The starting design is an 87-residue minibinder set against a ribosome-associated heat shock protein from Alphaproteobacteria. All structures and binding effects described here are computed, and none has been measured.

Target sequence: MVAPLDRQRVDKWLWHARVVRTRSAAAALVDGGLVRINSERVEQVSRLVRPGDVLTIALDRNVRILKVAGFAERRGSATLARVLFEDLTPAVVPTPSDPPSAIREEGAGRPTKRERRDIDRLLGRDDFGD

Starting binder sequence: SDIEDAKMLFRDNFEKNKENILKWKSEEEKIEQAKLFRKLMEKSLEKYEKYVLPNAPEEDKKEFEKLKEEMRRRIEELFEEIRKKFQ

In silico complex, binder last:
Amino acid sequence: MVAPLDRQRVDKWLWHARVVRTRSAAAALVDGGLVRINSERVEQVSRLVRPGDVLTIALDRNVRILKVAGFAERRGSATLARVLFEDLTPAVVPTPSDPPSAIREEGAGRPTKRERRDIDRLLGRDDFGD
Amino acid sequence: SDIEDAKMLFRDNFEKNKENILKWKSEEEKIEQAKLFRKLMEKSLEKYEKYVLPNAPEEDKKEFEKLKEEMRRRIEELFEEIRKKFQ
């Protein structure tokens, strides 16, 4: 099934994807020239993003690279937010003070079987074609 | 530029992973985490090449090849560092 949205304002998307905590923080990133879409710096908060677009986001102490996978009608949970993008940012292995990394990270945002079905419905069925 | 951001990103990622790996106590644990890190780094380099580089100038593609070789070399140096510490 296809998603009902095929594009979204970049400020809204950043907020829905939980890149930032508030809509105004998302606008500040874009206004500040800290966001690139497909290597192009953008400053208009209303600039539209589409599935497949690659965003580079300069944050205070790091850079995130996110490939847009989909859109939500509202800002949802952290678990739902993670299906809005493929995270291209290099990963970090756990420390001994972490529980096993997969378990702790999965517990923080791992979808249940019910949530996974809901996420698949929200974003379409691209995973079923594998 | 995207390539200068990528250099910073991957180099910082290497240092963070090295820091985390060296916090494990035994050689066996450190090696296990370093192997995981190598797999994750190769996956990240592949994704960057597949999804980011197609929009990039040819000069950036050449620079990224150099960055890949740097990351691979530094990871092998990390394995050697771990082994030396426990000899």

The binder meets the target with its first two helices. Early in helix 1, Asp2 and Asp5 form salt bridges with the target's Arg36, while Leu9 rests against the target's Val63, Ile65 and Pro90. The binder's Asn13, Asn17, Asn20 and Trp24 then hydrogen-bond to the backbone of a target loop running through Pro90 to Pro96. Helix 2 lines the same loop, and its Lys47, Tyr48 and Tyr51 reach the target's Ile65, Lys67, Glu86 and Leu88. Every substitution below is in the binder, and each design is built on and compared with the best design so far.

What does Asn13Ser/Trp24Met do to the starting design?

Result: Predicted binding is reduced. Ser13 keeps a hydrogen bond to the backbone of the target's Ala91 but loses the one to Pro90. Met24 makes no lasting contact, whereas the tryptophan lay along the target's Pro94, Thr95 and Pro96. A flexible chain is probably a poor stand-in for a broad ring, though either substitution could be responsible.

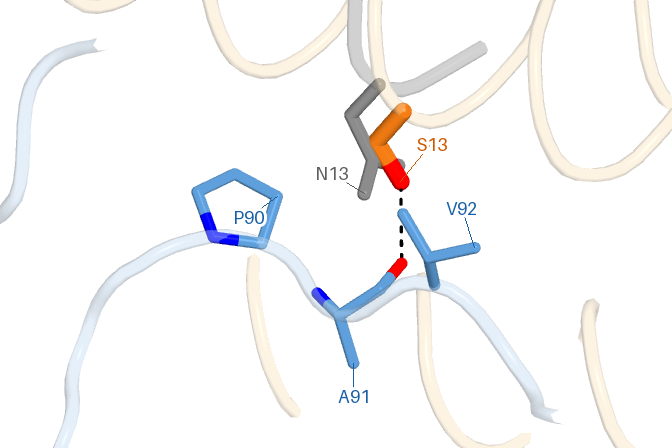
Asn13Ser near the target's Pro90, Ala91 and Val92, with the old side chain gray, the new one orange and target residues blue. The close-ups each come from a single predicted structure, whose polar contacts are dashed; the text follows the consensus of the predictions, so the two can differ.

How does a pair of histidines, Asp2His/Asn20His, fare?

Result: This design ranks lower. His20 preserves the hydrogen bond to the target's Val93 backbone and adds contact with Val92. His2, however, gives up the salt bridge to the target's Arg36 and the hydrogen bond to Ser39, which suggests that a negative charge suits this spot.

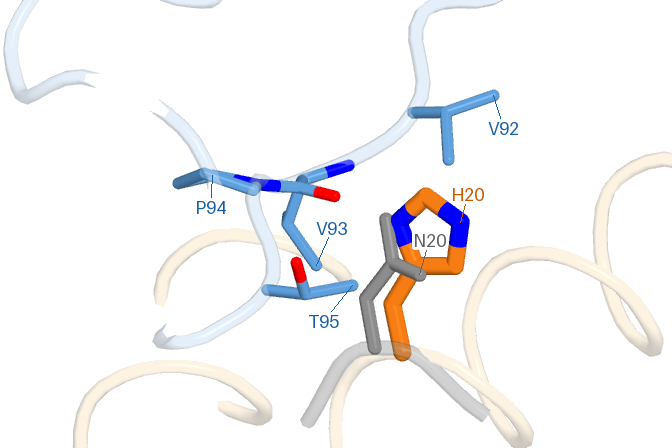
Asn20His beside the target's Val92 to Thr95.

What about Lys23Gln/Tyr51Lys?

Result: It is a much poorer predicted binder. Gln23 touches the same target residues as the lysine did. In helix 2, Lys51 gains a salt bridge to the target's Glu86 but loses the tyrosine's contact with Lys67. The aromatic surface may be worth more than the new charge pair.

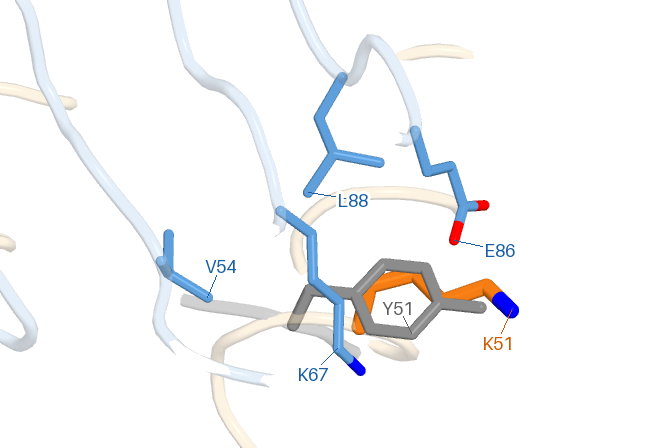
Tyr51Lys among the target's Val54, Lys67, Glu86 and Leu88.

What happens with Leu9Gly/Phe10Val, at neighboring positions in helix 1?

Result: The design scores far below the best design so far. Neither new residue holds on to the target, so the leucine's contacts with the target's Val63, Ile65 and Pro90 disappear, along with the phenylalanine's contact with Pro90. Glycine also tends to destabilize a helix.

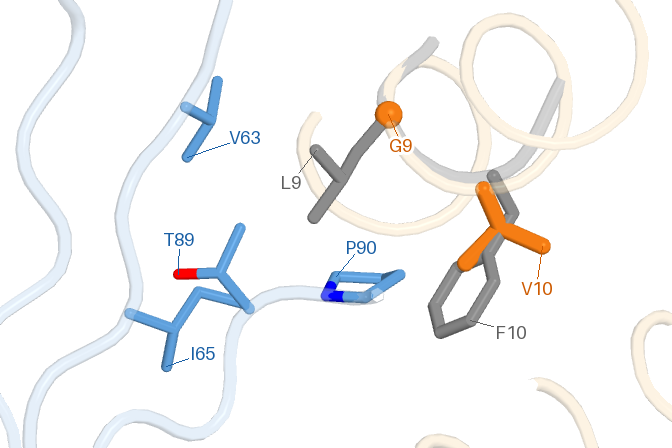
Leu9Gly/Phe10Val facing the target's Val63, Ile65, Thr89 and Pro90.

How does Asp5Thr/Gln33Leu compare?

Result: Predicted binding is essentially unchanged, and the starting design stays in place. Thr5 trades the salt bridge with the target's Arg36 for contact with Val63. Leu33 settles against the target's Val93 and Pro94, which glutamine only grazed. The gains may offset the loss, or each may matter little.

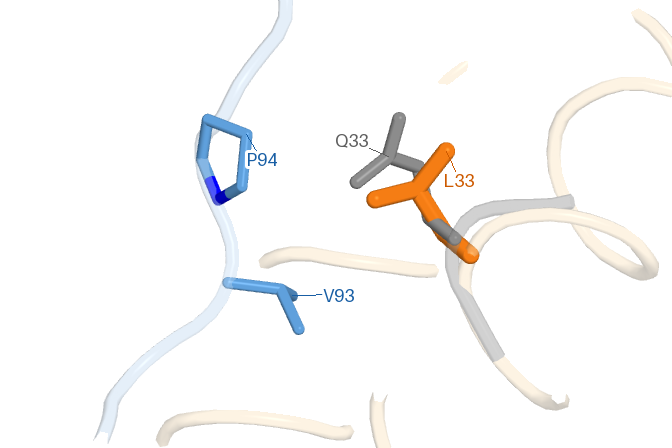
Gln33Leu next to the target's Val93 and Pro94.

What is the effect of two aromatic residues, Leu9Trp/Asn20Phe?

Result: The pair is computed to be strongly unfavorable. The binder can no longer be placed reliably, so its new contacts are unknown. Tryptophan may be too bulky for the leucine's space, and phenylalanine cannot make the asparagine's side-chain hydrogen bonds, but these remain guesses.

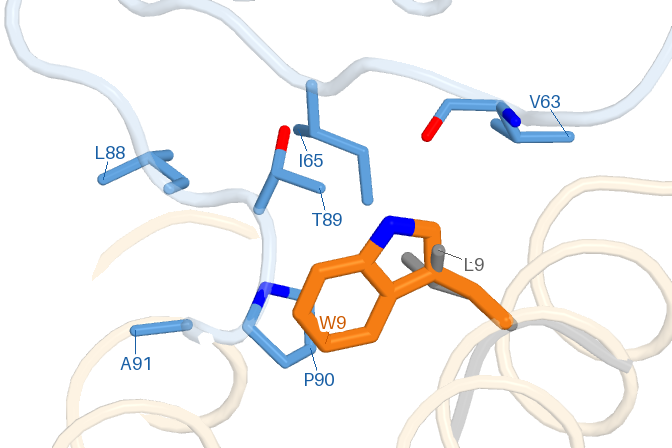
Leu9Trp, overlaid on the earlier design's pose, with the target's Val63, Ile65 and Leu88 to Ala91.

Where does Asn20Gln/Asn55Ile land?

Result: It scores below the starting design. The longer Gln20 still touches the target's Thr95 but misses the hydrogen bond to the Val93 backbone. Ile55 makes fuller contact than the asparagine did, meeting the target's Asn38 and Val54. Which substitution costs more is unresolved.

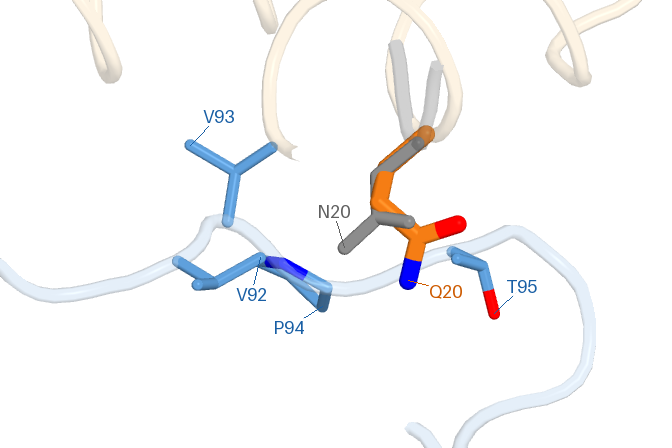
Asn20Gln alongside the target's Val92 to Thr95.

What follows from Asp2Ala/Ile21Pro?

Result: Predicted binding is greatly reduced, and no dependable arrangement of the complex emerges. Alanine cannot pair with the target's Arg36 as aspartate did. Proline, replacing an isoleucine that touched the target's Val93, lacks the backbone NH that a helix uses and may distort helix 1.

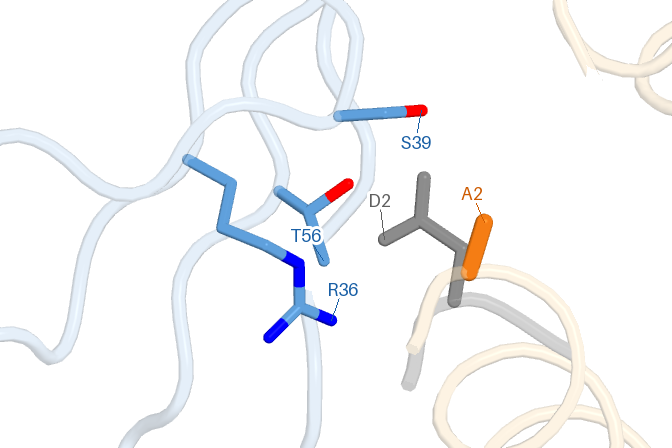
Asp2Ala, overlaid on the earlier design's pose, near the target's Arg36, Ser39 and Thr56.

What does the target make of Asn13Ile/Asn20Ala?

Result: This design ranks far lower. Ile13 stays against the target's Pro90 but forms neither of the asparagine's hydrogen bonds to the Pro90 and Ala91 backbone. Ala20 loses the bond to the target's Val93 and only brushes the loop. The two losses cannot be weighed separately here.

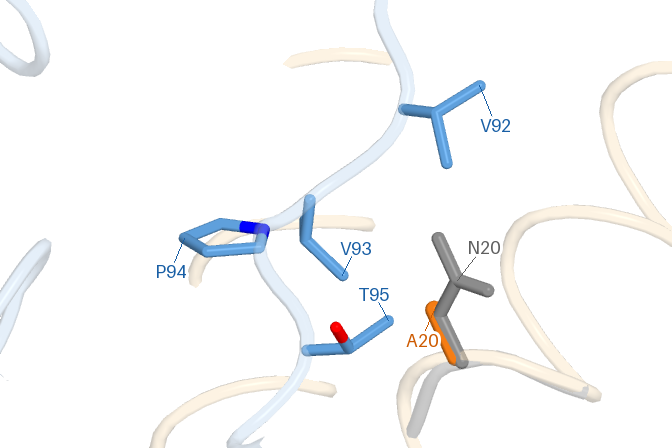
Asn20Ala with the target's Val92 to Thr95, the old binder overlaid on the new pose.

And Asn13His/Lys47Ile, with a substitution in each helix?

Result: The combination is computed to be unfavorable. His13 bonds to the target's Ala91 backbone but not to that of Pro90, and the binder's Leu9 and Phe10 lose contact with that proline. Ile47 keeps touching the target's Leu88 but cannot form the salt bridge with Glu86. Both losses plausibly contribute.

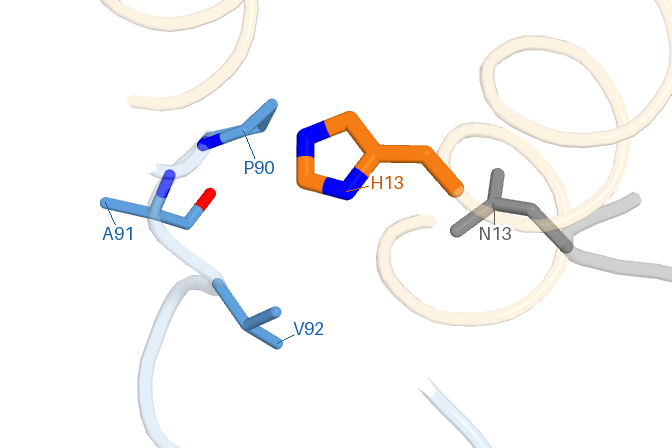
Asn13His beside the target's Pro90, Ala91 and Val92.

How does Asn20Asp/Ser44Gly turn out?

Result: It scores far below the starting design. Aspartate resembles asparagine in shape but has no side-chain hydrogen bond donor, and the bond to the target's Val93 backbone goes. Gly44 drops the serine's contact with the target's Pro90 and may loosen helix 2. The binder's Trp24 also loses its backbone bond to the target's Pro94.

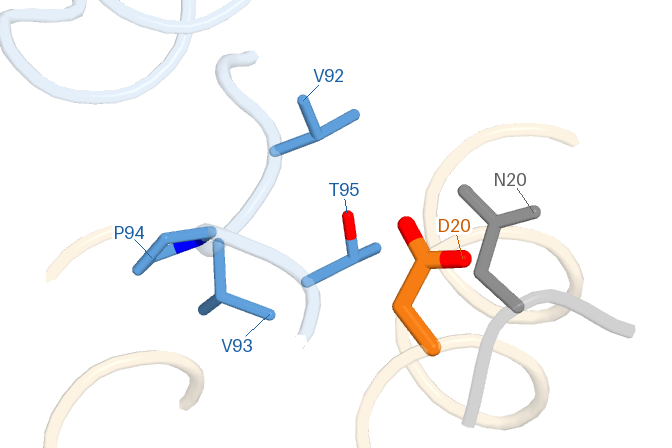
Asn20Asp near the target's Val92 to Thr95.

What comes of Asp5Glu/Leu36Trp?

Result: This is a poorer predicted binder. Despite keeping its charge, Glu5 loses the salt bridge and only skims the target's Arg36 and Thr56. The binder's Trp36 meets the target's Val93 just as leucine did. Since Thr5 also lost that bridge in a design that held level, the contacts offer no clear explanation.

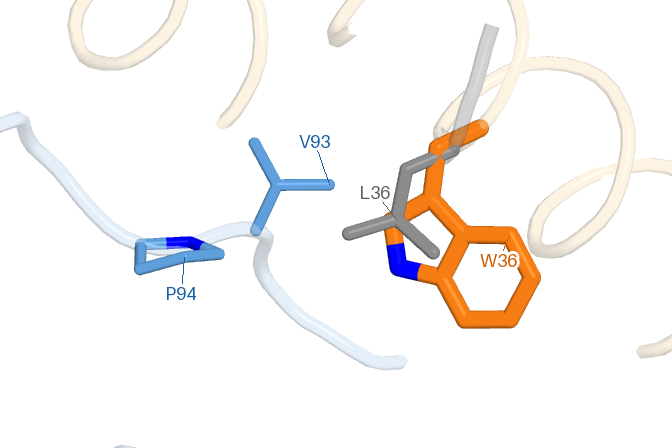
Leu36Trp next to the target's Val93 and Pro94.

What about Phe10Gly/Asn20Phe?

Result: Predicted binding falls sharply, and the binder's position is too uncertain to read contacts from. Glycine removes the ring that met the target's Pro90. Both designs carrying Phe20 lose a reliable placement, which casts suspicion on it, although each has another drastic substitution.

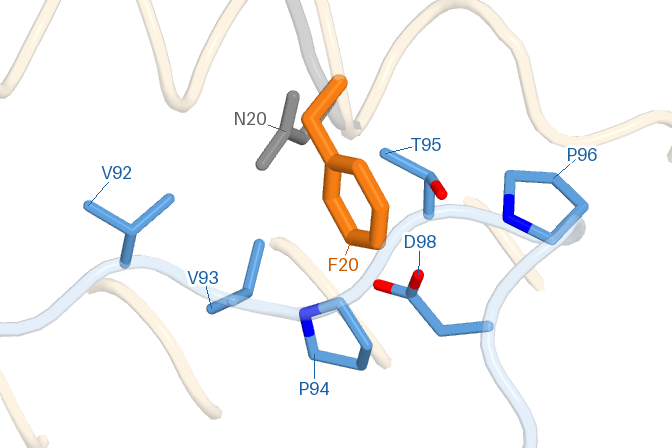
Asn20Phe, overlaid on the earlier design's pose, with the target's Val92 to Pro96 and Asp98.

How does Asp5Leu/Phe10Tyr fare?

Result: It ranks higher and becomes the best design so far, so both substitutions carry forward. Leu5 exchanges the salt bridge with the target's Arg36 for hydrophobic contact with Ile119 and Leu123, while Tyr10 keeps a ring against Pro90. The binder's Glu4 and Met8 also reach the target's Leu122 and Ile119, respectively. Added nonpolar burial is a plausible reason, though the tyrosine may contribute too.

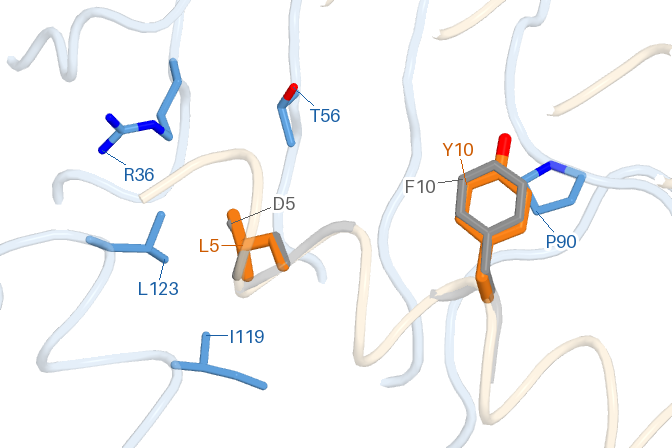
Asp5Leu/Phe10Tyr with the target's Arg36, Thr56, Pro90, Ile119 and Leu123, the old binder overlaid on the new pose.

What does Ser1Gln/Val52Gln do on this background?

Result: The design is a far poorer predicted binder. Gln1, like the serine, hardly engages the target. Gln52 gains contact with the target's Val54 and a hydrogen bond to Thr56, yet the binder's Glu4 and Met8 lose their new contacts. Burying a larger polar group beside hydrophobic target residues may cost more than the bond returns.

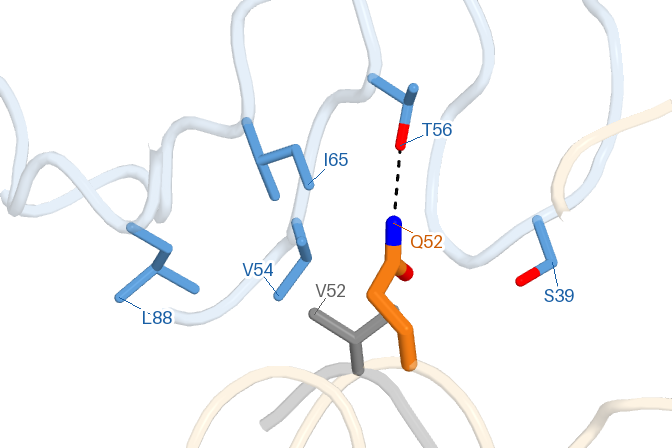
Val52Gln among the target's Ser39, Val54, Thr56, Ile65 and Leu88.

What happens with Leu9Lys/Asn20Ala?

Result: Predicted binding is improved, and this becomes the best design so far, with both substitutions kept. Lys9 gives up the leucine's contacts with the target's Ile65, Pro90 and Gly107 but still lies along Val63 and Thr89. It adds hydrogen bonds to the target's Asn62 and Val63 backbone, and a salt bridge to Glu106. A long hydrocarbon stem with a charged tip seems to suit this mixed surface. The binder's Leu5 now meets the target's Thr56 and Val63. Ala20 loses its predecessor's hydrogen bond to the target's Val93, so that bond is dispensable here, and position 13 becomes the likelier cause of the drop with Asn13Ile/Asn20Ala.

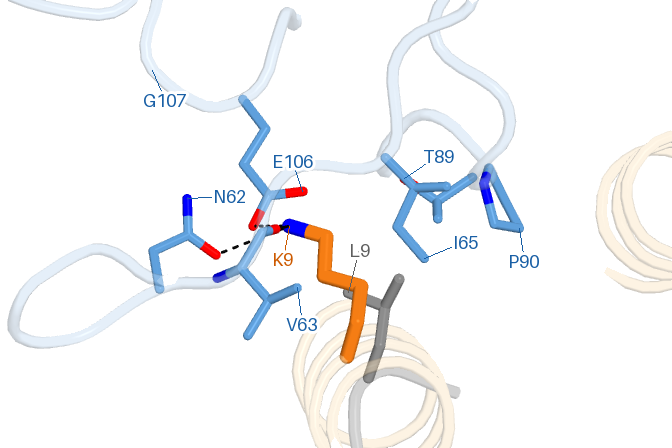
Leu9Lys amid the target's Asn62, Val63, Ile65, Thr89, Pro90, Glu106 and Gly107.

How do two arginines, Tyr10Arg/Lys47Arg, compare?

Result: They are computed to be strongly unfavorable. Arg10 still touches the target's Pro90, and Arg47 keeps the salt bridge to Glu86 while adding a bond to the Asp87 backbone. These contacts do not explain the drop. The binder's Leu5 does lose the target's Thr56 and Val63, hinting that helix 1 sits less well.

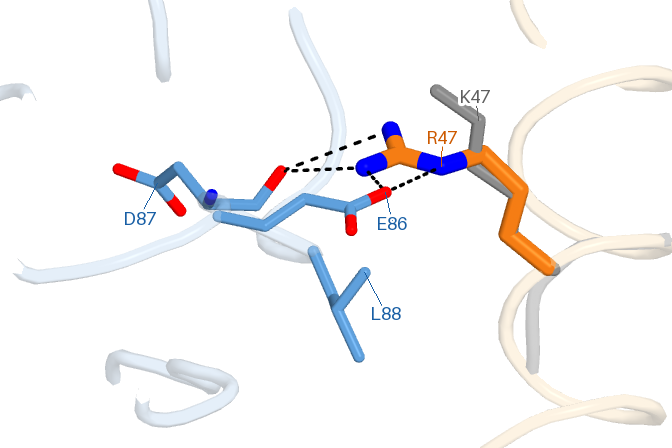
Lys47Arg beside the target's Glu86, Asp87 and Leu88, the old binder overlaid on the new pose.

What is the effect of Leu5Ile/Trp24Phe?

Result: The design ranks far lower. Ile5 retains the target's Thr56 and Val63 but not Ala58. Phe24 retains the target's Thr95 and Pro96 but loses Pro94, including the backbone hydrogen bond. Phenylalanine, like methionine, lacks tryptophan's ring NH, which could explain part of both declines.

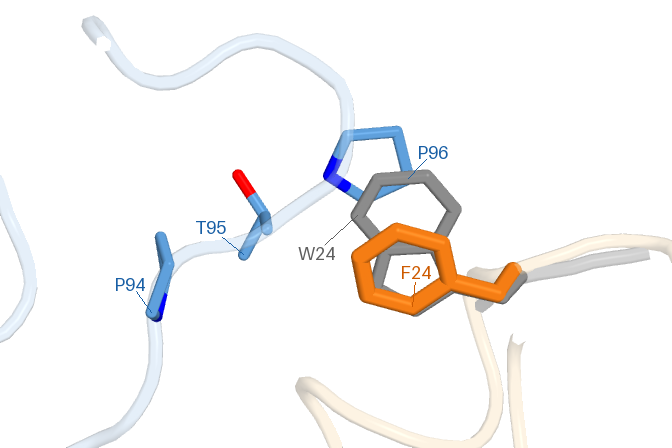
Trp24Phe against the target's Pro94, Thr95 and Pro96, the old binder overlaid on the new pose.

Where does Asn13Glu/Leu40Gln land?

Result: It scores far below the best design so far. The binder shifts, and Glu13, with no side-chain donor, loses the hydrogen bond to the target's Pro90 backbone. Gln40 is as marginal a contact as the leucine was. The binder's Lys9 and Asn17 also lose their bonds to the backbone of the target's Val63 and Val93, respectively.

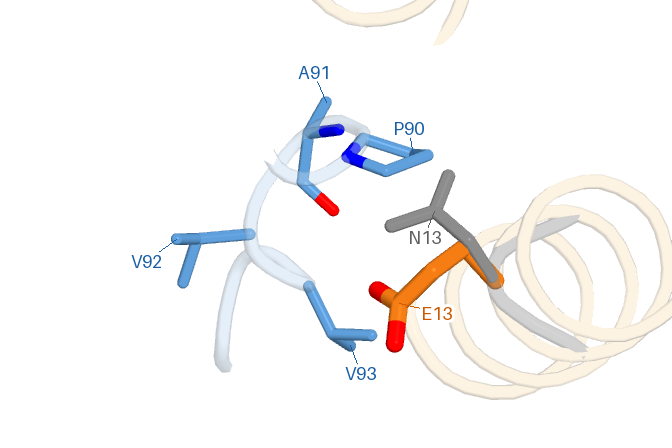
Asn13Glu near the target's Pro90 to Val93, the old binder overlaid on the new pose.

The best design overall is therefore Asp5Leu/Leu9Lys/Phe10Tyr/Asn20Ala. It ranks far higher than the starting design, and its interface is predicted with confidence.

Final binder sequence: SDIELAKMKYRDNFEKNKEAILKWKSEEEKIEQAKLFRKLMEKSLEKYEKYVLPNAPEEDKKEFEKLKEEMRRRIEELFEEIRKKFQ

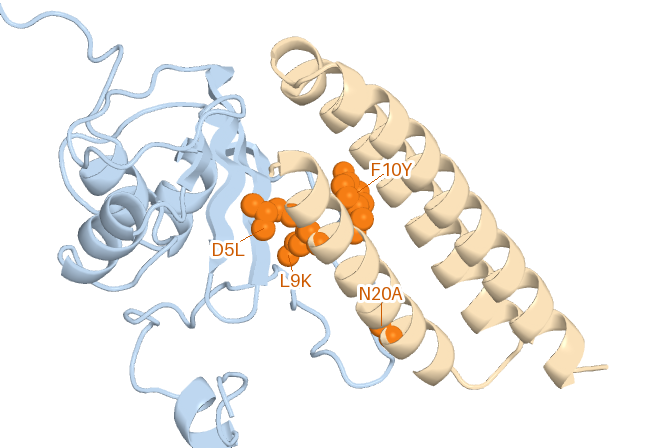
The whole final complex, with the target pale blue, the binder pale orange and the side chains that differ from the start as orange spheres.

So what does this target want from a binder? Substitutions always came in pairs, so preferences at single positions are inferences. Along the target's Pro90 to Pro96 loop, the predictions favor hydrogen bonds to the backbone combined with rings against the prolines. That means Asn13 and Asn17 as donors, an aromatic residue at position 10 and tryptophan at 24. Every design that replaces Asn13 loses the bond to the target's Pro90 and ranks lower, while position 20 can be as small as alanine.

On the target's strands, the predictions favor Asp2 opposite the target's Arg36, leucine at 5 against Thr56, Ala58 and Val63, and lysine at 9 reaching past Val63 to Asn62 and the loop residue Glu106. In helix 2, they favor keeping Lys47 by the target's Glu86, Tyr51 over Lys67 and Leu88, and a small nonpolar residue at 52. They argue against glycine or proline in the contacting helices, against large aromatics at 9 or 20, and against assuming that a similar side chain or one extra polar bond will preserve the fit.